An isoleucine on an exposed strand marked this site on chemotaxis protein CheW from an unclassified Bosea. An 87-residue minibinder paired its own strand with that residue's backbone and laid its third helix alongside.

Target: MQALNSPTNRGGTQLIQQLVLFVLGTRKFGVDVSLVREIRGWQPVTEVPSSAPNILGVINLRGSIVGVYDLHARLGASRHSIGQSSVVIVIEHDGRSAGFLADAVSDIVSIGPDELKAPSETGSNIDTLLSAMLIRGPDIVSVLDLASLLPAVDQPQAA

Starting binder: DEEFVFFFDADDVKKVFKSLLRKLRRLRRNRKGSEEIRRFEEKVEVFKKKWDKMDDDERRRARYILLKIFIRFYNKFKALEERRKRQ

Co-folded model of the target and the binder:
């Protein structure tokens, strides 16, 4: 018997109840499913001139131009080859959107109100994005506040 | 052409059902992973038929179930696609 966040089990106030789990290299991450507009398979992006060092390019989402960013670069990790399972996770909040390249989406999980732990210290760029940790057996999942990158992530600019 | 997208916006859910079923039927005609495609198509049709009768909590649970099924299907489809590219 596992209860989800109390108010949201029966239609109350929304809390983080579900995470989209994704992978960068060997590291596991999560994002609140409520922020996820869509998940799409990787396809080459349109490169654009930009000052943002972690931008890969742009994609067209039903007529809107959305920047696609490399989370490896944003988190200070080495880039990895884009593989067959690579996906773009599109986050939307307050009418702003950005896509984030991940190596795979591995699962969607429900979480209880007491399962999220305070972030560990790191003193790196991860600290600014890390909103919580989920620990389940040997798995440690870093929960990221990707909404905070909107608009901290450069918007794509057309040439 | 084989790009799979899953929309999470509640306003788009009925359009998502229609779009997803169209893609699944096309893939099934092309024989890629036909049994897995058939099972996923069946689940989507069941939820499509029930959607208008669900309250908000039921819809949130249904969305979660469909998303888990979609992820399982997508990962299997990409594995099959990788084998095809190798040979």
């Amino acid at each position: 018997m596992q209860a989800l966040n109390s108010p949201t089990n029966r239609g109350g106030t929304q809390l983080i109840q579900q995470l989209v789990l994704f992978v960068l290299g060997t590291r596991k991450f999560g994002v609140d499913v409520s922020l996820v507009r869509e998940i799409r398979g990787w396809q080459p992006v349109t490169e654009v001139p930009s000052s943002a060092p972690n931008i890969l390019g742009v994609i067209n989402l039903r007529g809107s131009i959305v920047g696609v960013y490399d989370l490896h670069a944003r988190l200070g990790a080495s880039r990895h080859s884009i593989g067959q399972s690579s996906v773009v996770i599109v986050i939307e909040h307050d009418g702003r959107s950005a896509g984030f390249l991940a190596d795979a989406v591995s699962d969607i999980v429900s979480i209880g109100p007491d399962e999220l732990k305070a972030p560990s210290e790191t003193g790196s760029n991860i600290d600014t994005l890390l909103s919580a940790m989920l620990i389940r057996g040997p798995d440690i999942v870093s929960v990221l506040d990707l909404a905070s990158l909107l608009p901290a992530v450069d918007q794509p600019q057309a040439a | 052409d084989e790009e799979f997208v899953f929309f999470f916006d509640a306003d788009d859910v009925k359009k998502v059902f229609k779009s997803l079923l169209r893609k699944l039927r096309r893939l099934r005609r092309n024989r890629k992973g036909s049994e897995e495609i058939r099972r996923f198509e069946e689940k989507v049709e069941v939820f499509k038929k029930k959607w208008d009768k669900m309250d908000d909590d039921e819809r949130r649970r249904a969305r979660y179930i469909l998303l888990k099924i979609f992820i399982r299907f997508y990962n299997k489809f990409k594995a099959l696609e990788e084998r095809r590219k190798r040979q």

All structures and outcomes here were computed from predicted interfaces, and none was measured. Residues are the binder's unless assigned to the target.

Round 1 combined K23→L, R63→K and K78→L. In helix 3, K78 rested against target Q84 and R63 grazed target V36; K23 in helix 1 had no lasting contact. Carrying these changes, the binder was predicted to attach far more firmly, and it became the incumbent. Only L78 touched the target, at S85. Leucine may suit that loop better than a flexible, charged lysine, but its contribution was not isolated.

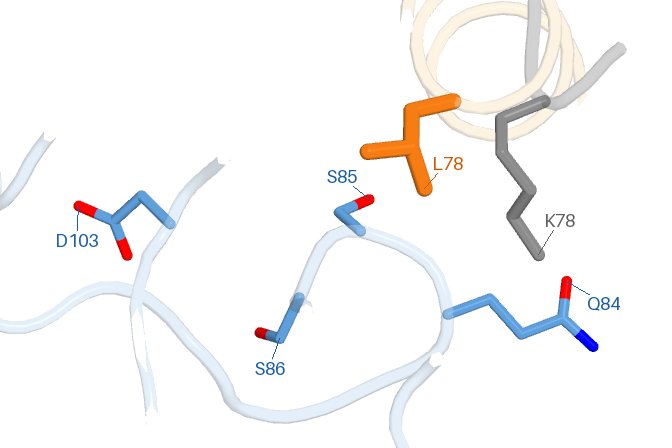
K78→L, with the old side chain gray and the new one orange, beside target Q84 and S85 in blue. Each close-up shows one of several predicted models, with close polar atoms joined by dashes; the text follows the consensus of the predictions, so the two can differ.

Round 2 tried K15→G, K68→Q and K85→R. K15 lay near the like-charged target R62, K68 salt-bridged target D107 and hydrogen-bonded to target I108, and K85 brushed target S85. Relative to the incumbent, this made a far poorer predicted binder. The pose shifted, Q68 kept only its packing on target I108, and R85 bonded to target Q84. The lost bridge or a glycine loosening helix 1 could have contributed.

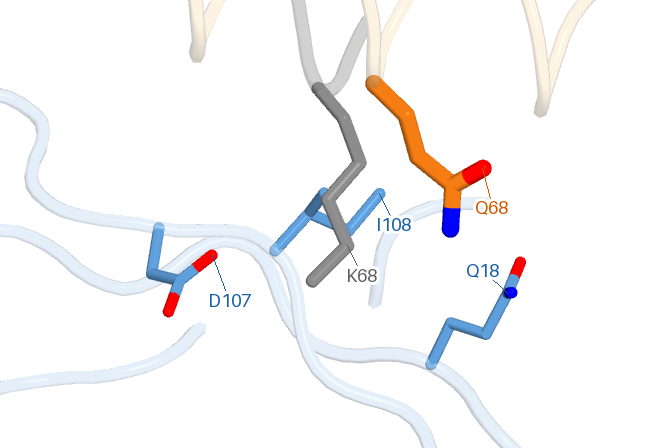
K68→Q near target Q18, D107 and I108.

Round 3 paired F7→Y with K50→R. On the strand, F7 lay against target E38 and R62, while K50 in helix 2 had no steady partner. Computed binding was essentially unaltered, so the incumbent stayed. Y7 still touched target E38, and D9 gained a salt bridge to target R37, perhaps offsetting F4's lost backbone bond to target G41.

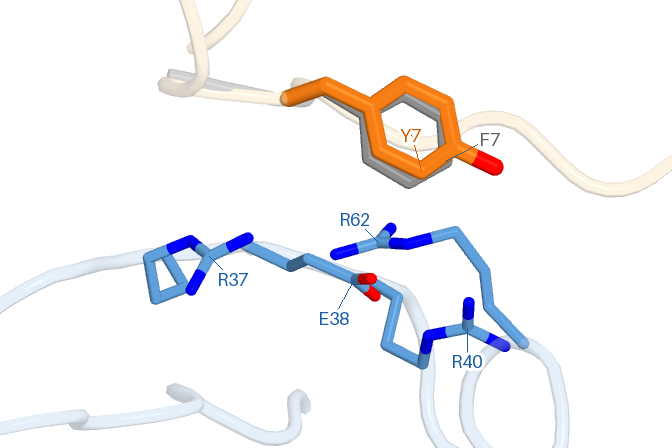
F7→Y among target R37, E38, R40 and R62.

Round 4 brought F8→M, Y64→R and Y74→W. F8 covered target V36 through I39; in helix 3, Y64 leaned on target Q18 and I108, and Y74 on target G41. The modelled variant stuck far worse than the incumbent. M8 reached only target V36 and R37, R64 met target Q18 and V33 but left I108, and W74 added target V87. Losing two aromatic rings plausibly outweighed that addition.

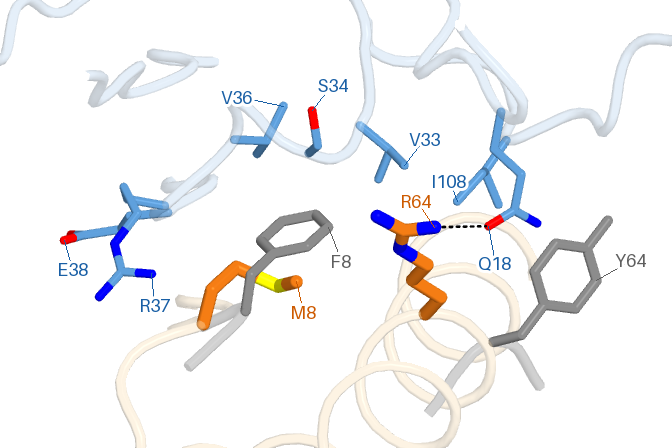
F8→M and Y64→R with target Q18, V33, V36, R37 and I108.

Round 5 tested V5→E, F8→M and N75→H. V5 touched target E38 and R40, F8 lined the same strand, and N75 bonded to the backbone of target V105. In simulations, the variant bound far less favorably than the incumbent. No reliable pose emerged, so contacts could not explain the result.

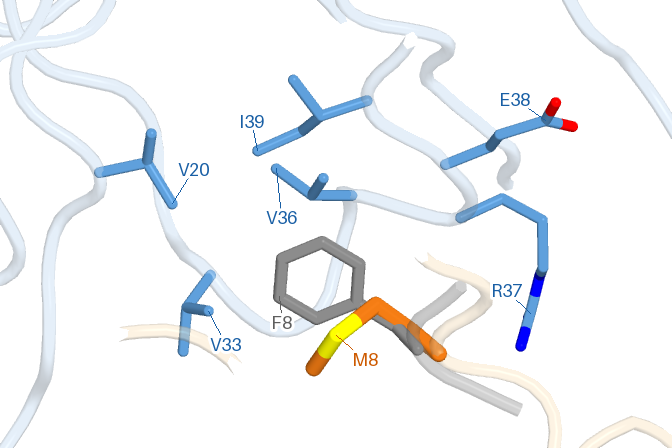
F8→M beside target V36, R37, E38 and I39.

Round 6 made F4→L and F7→M. F4 shared a backbone bond with target G41, and F7 contacted target E38 and R62. Per the model, the pair probably impaired recognition severely. L4 lost contact, M7 settled on target E38 and R40, and F6 lost its backbone bond to target I39 as the pose moved. The rings may have helped keep the strands aligned.

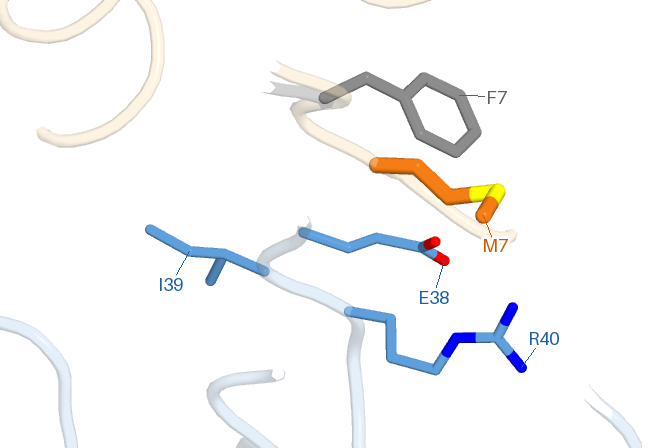
F7→M near target E38, I39 and R40, with the old binder laid onto the new pose.

Round 7 joined Y64→R to K85→R. Y64 sat against target Q18 and I108, while K85 skimmed target S85. With both changes, the binder was expected to attach less firmly. R64 touched target Q18 and bonded to target S110, and R85 remained marginal. Arginine likely made a poor substitute for a ring covering the hydrophobic target I108.

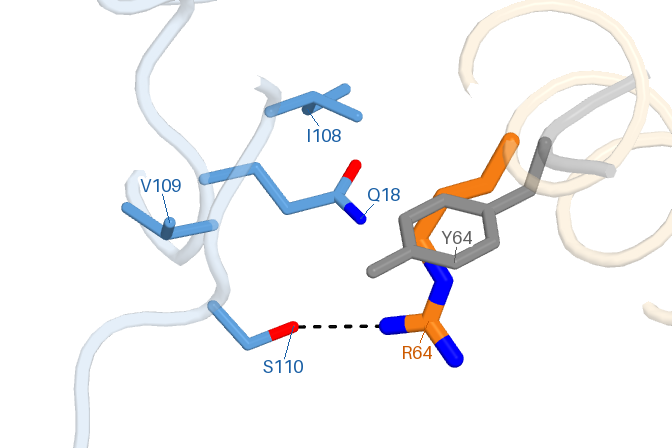
Y64→R with target Q18, I108 and S110.

Round 8 introduced F8→Y and F70→G. F8 spanned target V36 through I39, and F70 in helix 3 only just reached target I39. Relative to the incumbent, the pair made a better predicted binder, and both changes were carried forward. Y8 packed against target R37, E38 and R62 and hydrogen-bonded to the last, while G70 touched nothing. F6 gained packing on target I39, R40 and V87. The hydroxyl may suit this charged patch, and removing F70 may have let the strand settle, but neither change was tested alone.

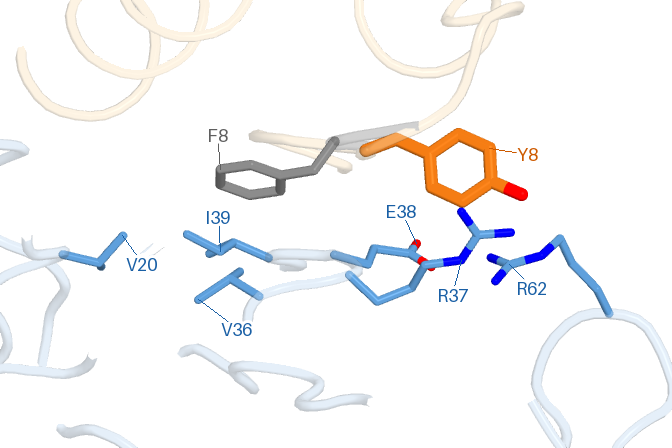
F8→Y among target R37, E38, I39 and R62.

Round 9 applied Y64→R, G70→F and Y74→F to the new incumbent. There, Y64 bonded to target Q18 and covered target V33 and I108, G70 had no partner, and Y74 touched target S85. Computed binding was much weaker. In a shifted pose, R64 scarcely reached target Q18, F70 met target I39, and F74 met target R40 and V87. F6 lost its packing on target I39 and V87, suggesting that the new rings displaced it.

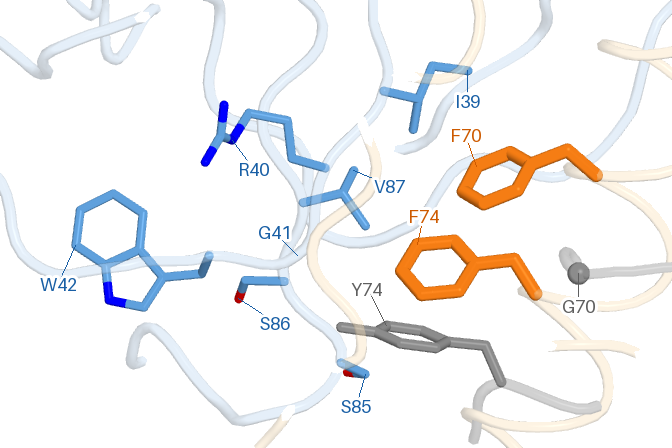
Y74→F and G70→F near target I39, R40, S85 and V87.

Round 10 grouped Y64→R, K68→Q and N75→H. Y64 held target Q18, V33 and I108, K68 bridged to target D107, and N75 grazed target S85. This binder was predicted to stick far worse than the incumbent. R64 kept only the bond to target Q18, Q68 lost the bridge, and H75 bonded to the backbone of target V105. That bond apparently could not repay the losses along helix 3.

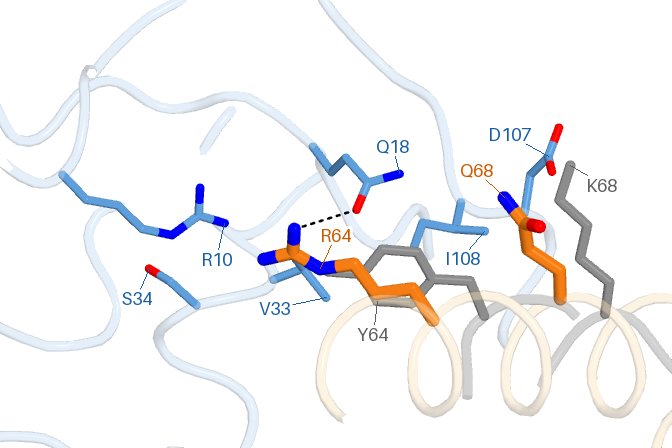
Y64→R and K68→Q with target Q18, V33, D107 and I108.

Round 11 tried F7→Y, K43→F and K85→R. F7 now lay on target V36, R37 and I39, sharing a backbone bond with the last; neither lysine had a steady contact. The simulated variant bound far less favorably than the incumbent. The pose moved, Y7 touched only target E38, and E3 lost its bridge to target R40, though R85 bonded to target Q84. A hydroxyl tolerated in round 3 may have fitted poorly in this more hydrophobic setting.

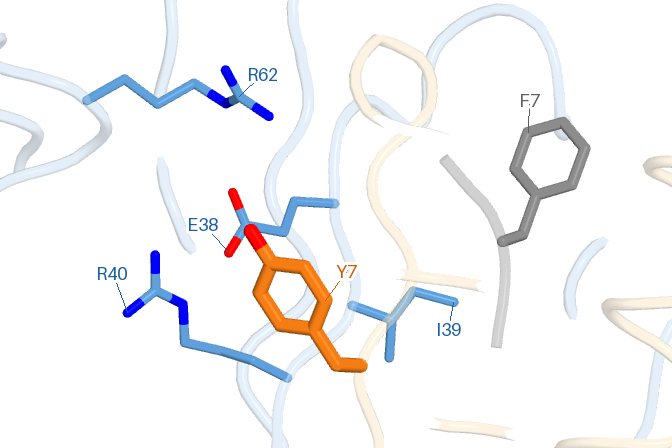
F7→Y near target E38, I39 and R62, with the old binder overlaid on the new pose.

Round 12 took just Y64→R and K68→Q, replacing the ring on target Q18, V33 and I108 and the charge facing target D107. Per the model, recognition probably suffered greatly. R64 retained target Q18 and V33 but not I108, and Q68 formed no bridge. N75→H was therefore not needed for a drop like that in round 10.

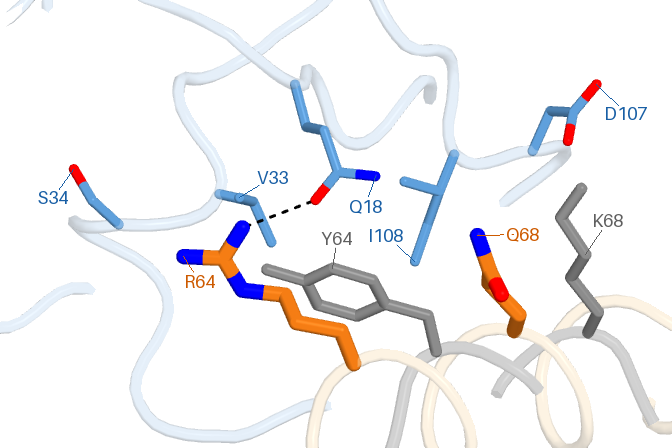
Y64→R and K68→Q beside target Q18, V33, D107 and I108.

Round 13 combined F7→Y, K43→F and R59→F. Of the old residues, only F7 steadily engaged the target, at V36, R37 and I39. The binder was predicted to attach far less firmly. Y7 again moved to target E38 in a shifted pose, and Y8 lost its bond to target R62. The repeat cast suspicion on F7→Y, although K43→F was present both times.

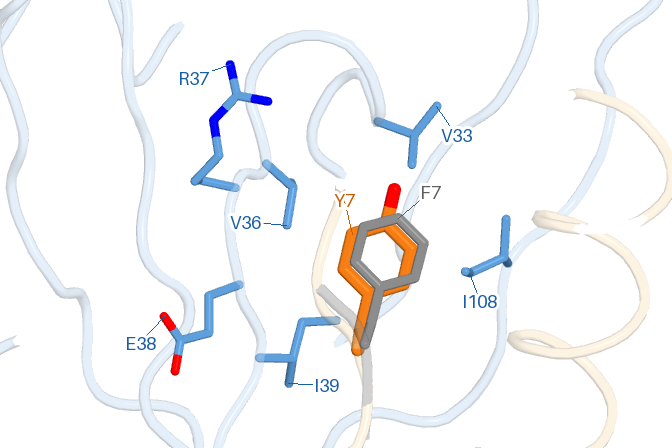
F7→Y with target V36, R37, E38 and I39.

Round 14 made F7→A, D9→N and Y64→A. F7 lined the target strand, D9 held target R37, and Y64 covered target Q18, V33 and I108. Against the incumbent, this gave a far poorer modelled binder. A7 and N9 kept backbone bonds, but the pose shifted and A64 hardly reached target Q18. Backbone pairing seemingly could not replace aromatic packing.

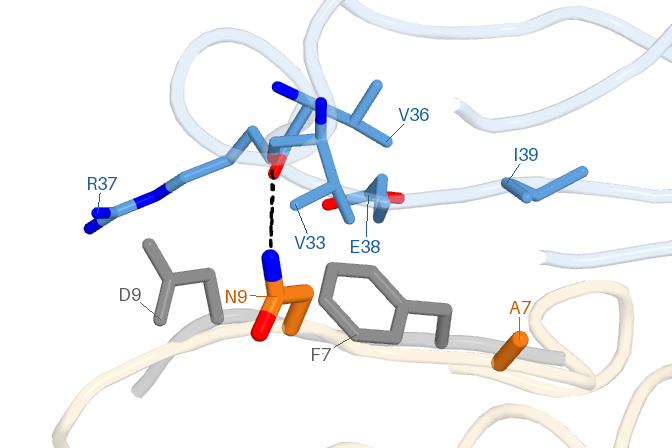
F7→A and D9→N along target V36, R37, E38 and I39.

Round 15 paired F40→L with K68→Q. F40 in helix 2 had no lasting target contact, while K68 bridged to target D107 and touched target I108. The variant was predicted to stick about as well as the incumbent, which stayed. Q68 hydrogen-bonded to target D107 and the backbone of target I108, probably standing in for the bridge. That pointed toward Y64→R as the main liability in round 12, unless F40→L was compensating here.

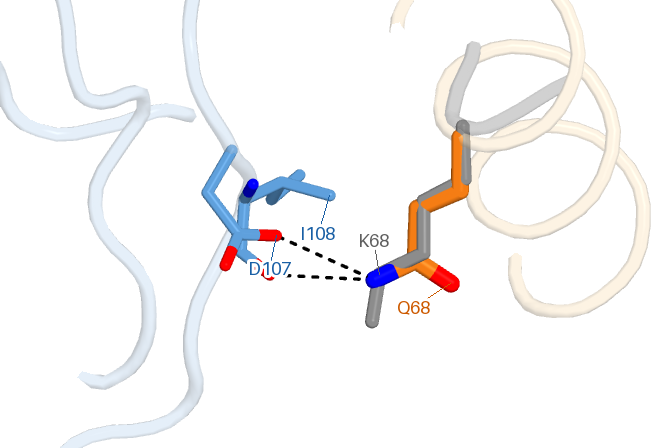
K68→Q beside target D107 and I108.

The best design came from round 8 and carried F8→Y, K23→L, R63→K, F70→G and K78→L. It was predicted to bind far better than the start, with a confidently modelled interface.

Final binder: DEEFVFFYDADDVKKVFKSLLRLLRRLRRNRKGSEEIRRFEEKVEVFKKKWDKMDDDERRRAKYILLKIGIRFYNKFLALEERRKRQ

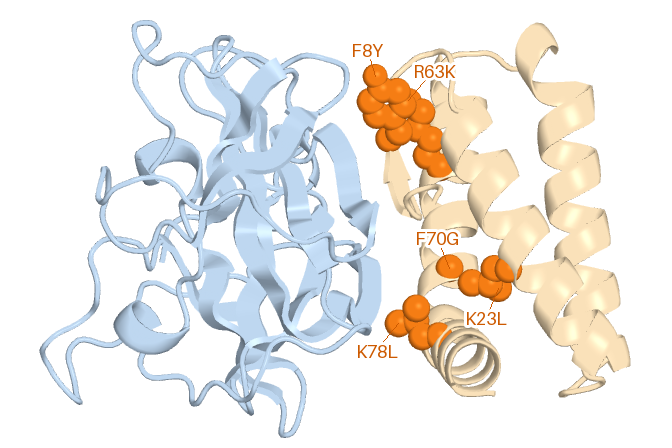
The final complex, with the target pale blue, the binder pale orange and the side chains that differ from the start as orange spheres.

The predictions favored a binder strand paired with target R37 through G41, with hydrophobic rings at F6 and F7 around target I39, a tyrosine at position 8 reaching target R62, and an acidic E3 facing target R40. On helix 3, they favored aromatic Y64 and aliphatic L67 over target I108, I71 against target V105 through D107, and leucine at 78 by target Q84 and S85. Position 68 appeared to need a partner for target D107, either lysine or a glutamine able to hydrogen-bond to it, and a small residue at 70 worked alongside Y8.

The changes to avoid, all judged in combinations, were arginine or alanine at 64, nonaromatic residues at 7 or 8, and tyrosine at 7 once Y8 and G70 were in place.